Sequence changes in a nanobody designed against a nonstructural protein

The target is a nonstructural protein, or possibly one domain of it: MIYFIYAIYDRISGTYTEPHLEYNDGCAQRWFESILNGSKFRHSDFDLIQLGEYNVNTGALVPLKQKEVIMVGADNG

The starting nanobody, numbered sequentially along its chain, is: QVQLQESGGGLEQAGDSLRLSCAASGLTIGDNEMGWFRQAPGKEREFVAYINWDGDIVYYTNSVKGRFTISRDNAKNTVYLQMNSLKPEDTAVYYCARLLPLGIINKAEEFDYWGQGTQVTVSS

A model of the two together, with the target as the first chain:
């Protein structure tokens, strides 16, 4: 079973949150929006980034060769 | 003076591949974040792909994921867009651009230097 590893990148501070495992991009997007909605910061300062994969059957941690943006934070006025 | 010059466009058949280049002068590609946009006739310019300053983060619009690859060659001061499995819907003028510092990576208004564009036409 493969989990995917995500983090939120704060473009202003240049830092990532602690990694967060989710089953797929949709679950990660829901988590991302939940975190942003609880924040006082502008949502468009943040990117949801996929870092890699984690196999729960083998314990294998496989980083992506290139991190991939899944979603840019949206400002809804 | 910053200049970005796209090249490599042409007439292709559906399913073909094409590689676009964006050569920079007055700007060091390796110190900047870059994107590709495209504009089809009668449509607004749309985001295609982004690569960050050290090349380890990328972003693609959904319609090109798995088919297009953005890359850079800092020694040649050039950004590339490898376009595989071309579709007629990919027909557009393709532009490379430099993202403003801290800019939103998929919004054209956040990019300040633009090339003149290169035409890609894909027939069925």

All structures here are models, and each effect on binding comes from a computed interface score rather than an experiment.

The first mutant carries G55L and Y59I in the binder's CDR2, and computed binding goes down sharply. In the starting design, G55 makes a backbone hydrogen bond to target Q66, while Y59 lies against target V69 and V72. The mutant cannot be placed reliably. Leucine may crowd the glycine site, or isoleucine may cover the valines less well than a ring.

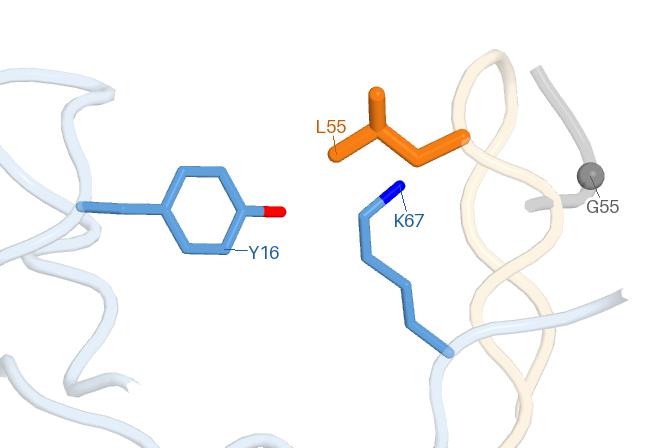
G55L overlaid on the starting pose near target Y16 and K67, with the old side chain gray, the new one orange and target residues blue. The close-ups each come from a single predicted structure, whose polar contacts are dashed; the text counts only contacts that most of the models share.

G55K with L102P also gives a large predicted loss. L102, in CDR3, only grazes target R11 and I12, and the mutant's binding mode is uncertain. Both mutants so far replace G55, which suggests a need for glycine, although proline could also distort CDR3.

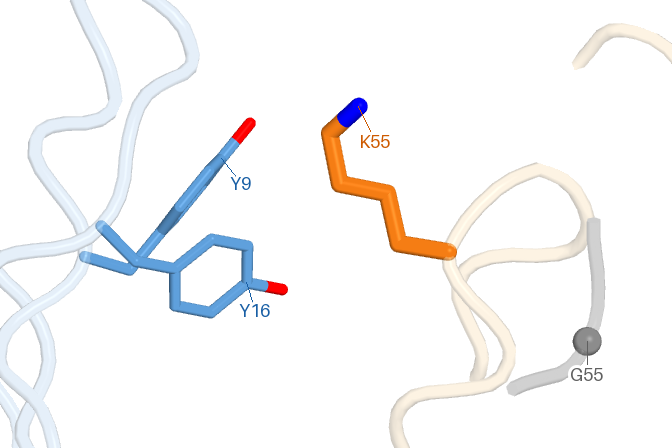
G55K overlaid on the starting pose near target Y9 and Y16.

Y59F with I105F is far inferior by the score. Both original residues rest on target V69 and V72, and the model finds no dependable arrangement once they change. A second ring may be too bulky for this shared hydrophobic patch.

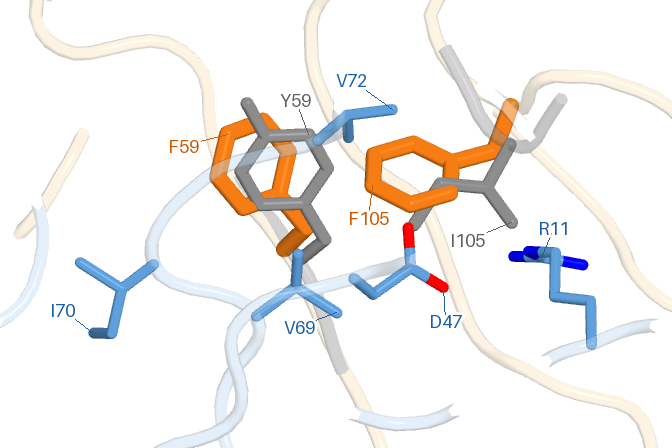
I105F and Y59F with target R11, D47, V69, I70 and V72.

The mutant combining I51L, D56T, L102R and I104F is much less likely to bind, by the model. Originally, I51 brushes target Q66, I104 sits against target S44, and D56 holds target K67 through a backbone hydrogen bond and a salt bridge. Threonine removes that charge and arginine adds a positive one near target R11, but without a trustworthy structure the cause stays open.

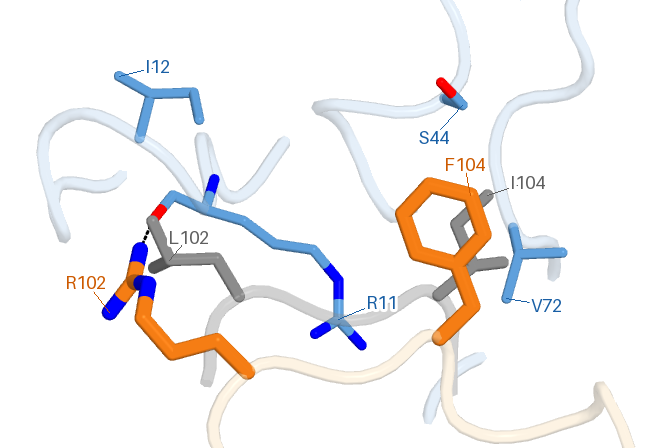
I104F and L102R with target R11, I12, S44 and V72.

With I57W and V58Y, computed binding drops steeply. Binder I57 lies along target K67, and V58 contacts target Q66 while forming backbone hydrogen bonds with target K67 and V69, as paired strands do. The mutant has no settled placement, perhaps because two large rings disturb this pairing.

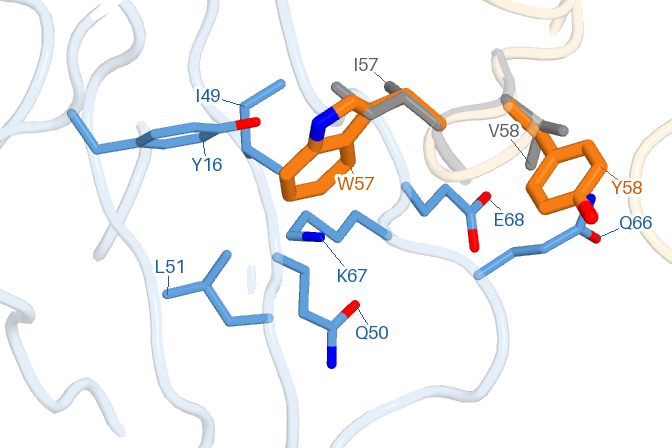
I57W and V58Y overlaid on the starting pose near target Y16, I49, Q66, K67 and E68.

V58I with G103A produces a large predicted loss and an uncertain complex. Each change adds just one carbon, at the strand pairing and at a CDR3 glycine that skims target R11. Either site may be short of room, or the loop may need glycine's flexibility.

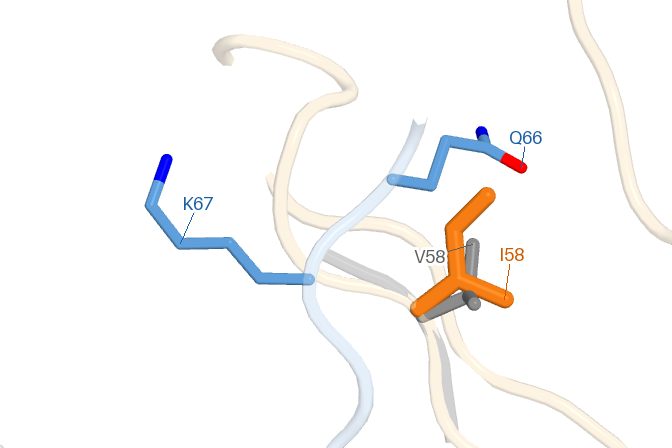
V58I overlaid on the starting pose beside target Q66 and K67.

A mutant with G30S, L102S, G103D and I104P is inferior by the score. CDR1 position 30 has no stable contact before or after. S102 and D103 merely graze target R11, and P104 trades isoleucine's packing against target S44 for glancing contacts with target R11, S44 and V72. This looser fit may account for the loss.

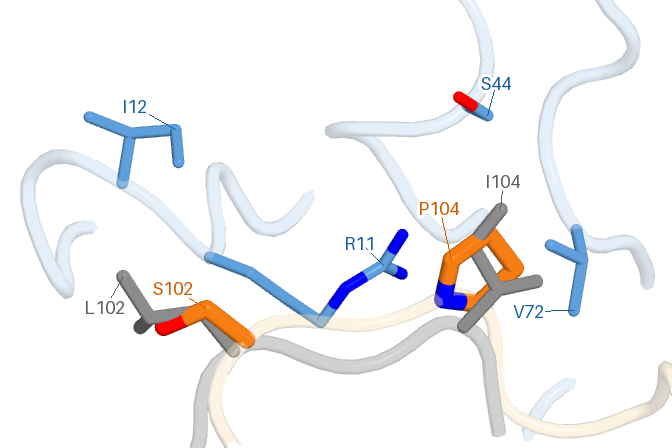
I104P and L102S with target R11, I12, S44 and V72.

For L102K with I105P, computed binding goes up, and this mutant replaces the starting design as the current lead. Where leucine made only faint contact, K102 forms a hydrogen bond to the backbone of target I12. P105 keeps the contact with target V72 but gives up V69. The new bond plausibly helps, and proline may stiffen CDR3, though their shares cannot be separated.

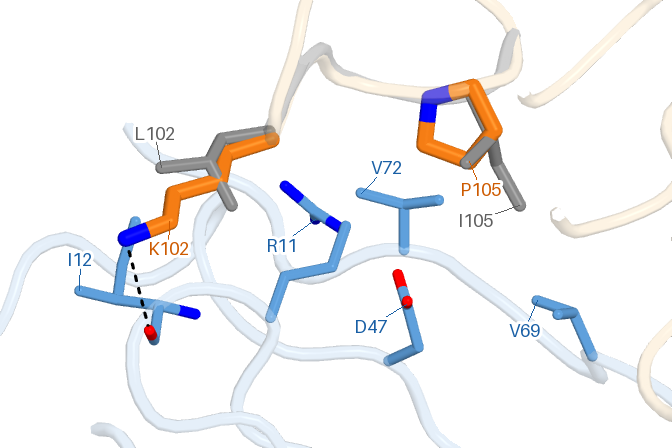
I105P and L102K with target R11, I12, D47, V69 and V72.

Adding V58A and N106F makes the nanobody far less likely to bind, by the model, and leaves its position unresolved. Alanine trims the side chain that meets target Q66 and favors strands less than valine does. Phenylalanine adds bulk where N106 only brushes target V72. Either could be responsible.

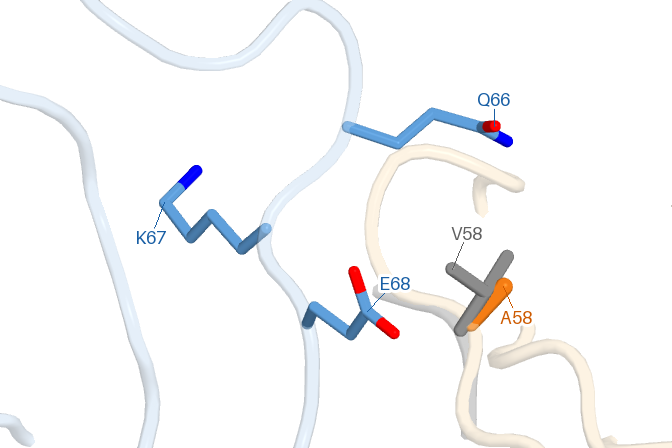
V58A overlaid on the current lead's pose near target Q66, K67 and E68.

D56Q with I57T brings a predicted gain, and both changes enter the current lead. Q56 retains the backbone hydrogen bond to target K67 but loses the salt bridge, so that charge pair appears dispensable. T57 lies against the same lysine as isoleucine did. The contacts do not explain the gain, though a smaller, polar, strand-favoring residue may suit a charged neighbor.

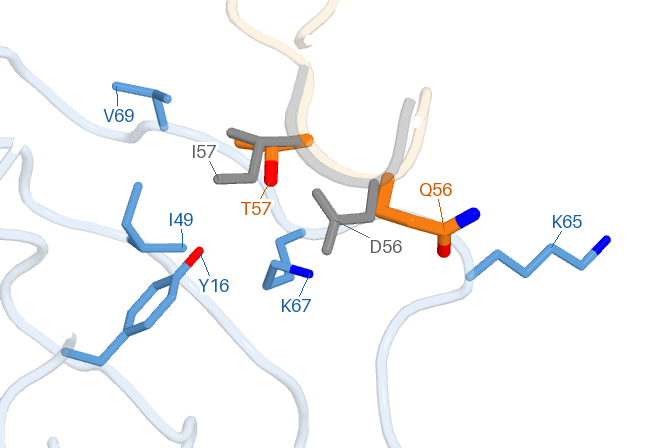
I57T and D56Q with target Y16, I49, K65, K67 and V69.

Together, G55T, V58Y, K102L and P105D are far inferior by the score. No reliable complex emerges, but each change could do harm. The first two alter the segment that bonds to target Q66, K67 and V69, leucine lacks the amine to reach target I12, and aspartate puts a charge beside hydrophobic target V72.

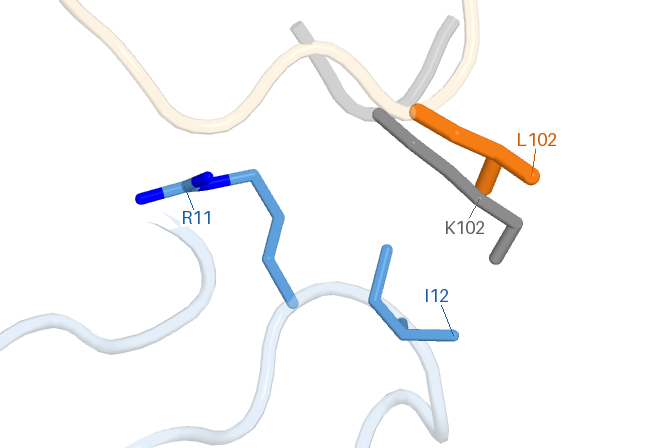
K102L overlaid on the current lead's pose near target R11 and I12.

Y59F with L99G sends computed binding far down, with no clear binding mode. The first change removes only a hydroxyl from the ring on target V69 and V72. L99 has no lasting target contact, but it may support CDR3 from within, a role glycine would fill poorly.

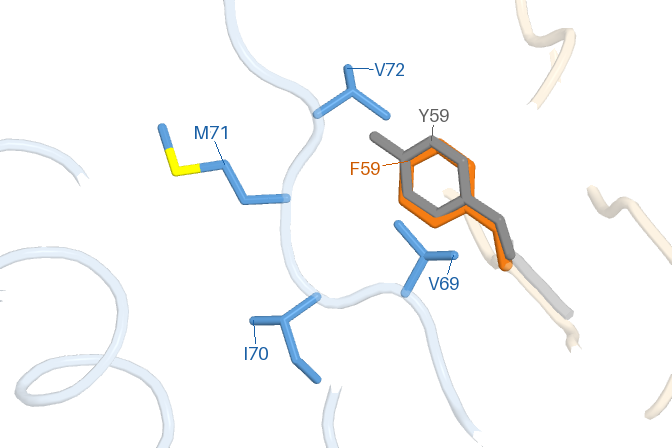
Y59F with target V69, I70, M71 and V72.

When Y59F is paired with K107S, computed binding is essentially unchanged, and the current lead stays. F59 covers target V69 and V72 as tyrosine did, position 107 stays clear of the target, and binder K102 gains a backbone hydrogen bond to target R11. Phenylalanine thus seems tolerated, which points to I105F and L99G in the earlier Y59F losses.

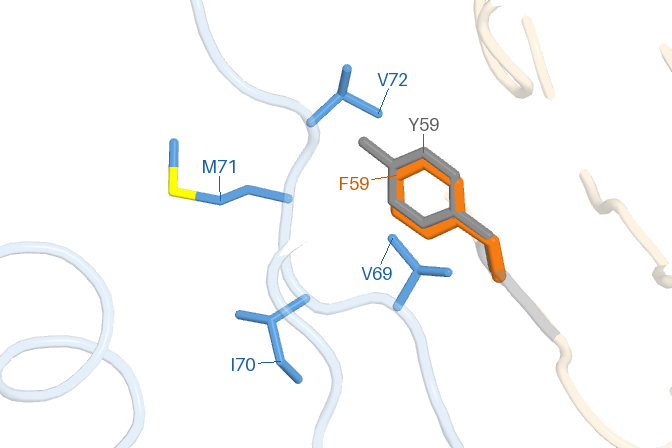
Y59F beside target V69, I70, M71 and V72.

The mutant with W53K, Q56D, Y59F and F111Y is superior by the score and becomes the current lead. D56 restores the salt bridge to target K67, F59 keeps both valine contacts, and the binder's framework K65 forms a new salt bridge with target E68. Positions 53 and 111 make no persistent contact either way. The two charge pairs are a plausible source of the gain, but no change is isolated.

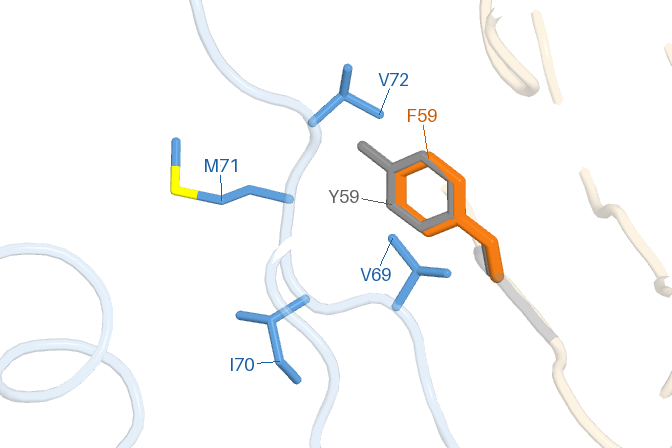
Y59F against target V69, I70, M71 and V72.

G55P, V58A, I104L and P105A together cause a large predicted loss, and the model cannot position the mutant with confidence. In the current lead, I104 and P105 both rest on target V72, so these changes may loosen that patch. Proline at 55 restricts the backbone that bonds to target Q66, and alanine again shortens position 58.

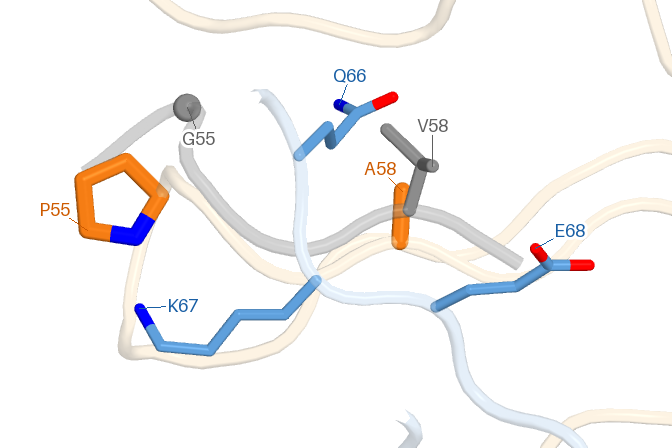
V58A and G55P with target Q66, K67 and E68.

Reverting with T57I and F59Y makes the nanobody less likely to bind, by the model. I57 still meets target K67, and Y59 still covers target V69 and V72, so the contacts offer no explanation. Because the ring swap looked neutral earlier and T57 arrived with a gain, threonine is the likelier contributor.

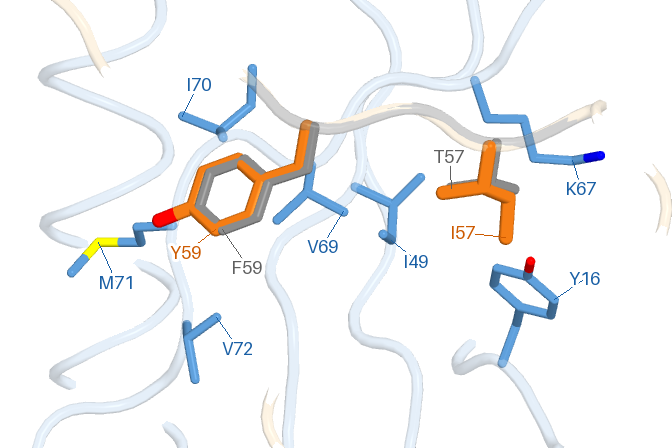
F59Y and T57I with target Y16, I49, K67, V69 and V72.

The best design is therefore the current lead, which carries W53K, I57T, Y59F, L102K, I105P and F111Y. It is far superior to the start by the score, and its interface is modelled with confidence: QVQLQESGGGLEQAGDSLRLSCAASGLTIGDNEMGWFRQAPGKEREFVAYINKDGDTVFYTNSVKGRFTISRDNAKNTVYLQMNSLKPEDTAVYYCARLLPKGIPNKAEEYDYWGQGTQVTVSS

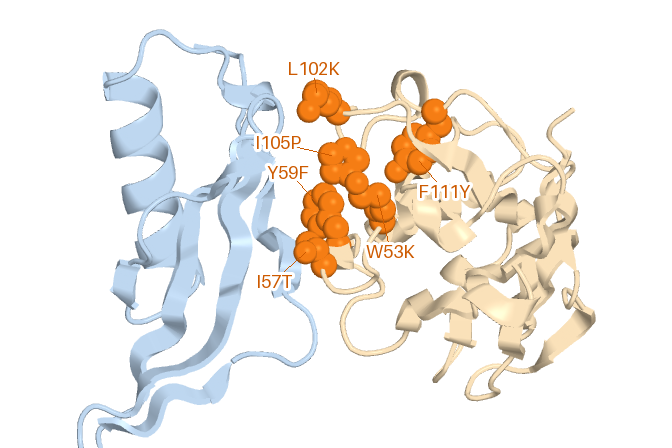
The final complex, with the target pale blue, the binder pale orange and side chains that differ from the start as orange spheres.

Against this target, the predictions favor a CDR2 that pairs its backbone with the stretch from Q66 to V69. The binder does best with glycine at 55, threonine at 57 and valine at 58. Aspartate at 56 and framework lysine at 65 complement target K67 and E68, although glutamine is tolerated at 56. The hydrophobic patch takes an aromatic ring at binder position 59 over target V69 and V72, with I104 and P105 also on V72, while lysine at binder position 102 reaches the backbone of target I12.

The predictions argue against replacing binder G55 or V58, since every such mutant shows a large computed loss. They also disfavor bulk or charge at 105 and glycine at 99. Each of these changes comes with others, so these cautions remain inferences.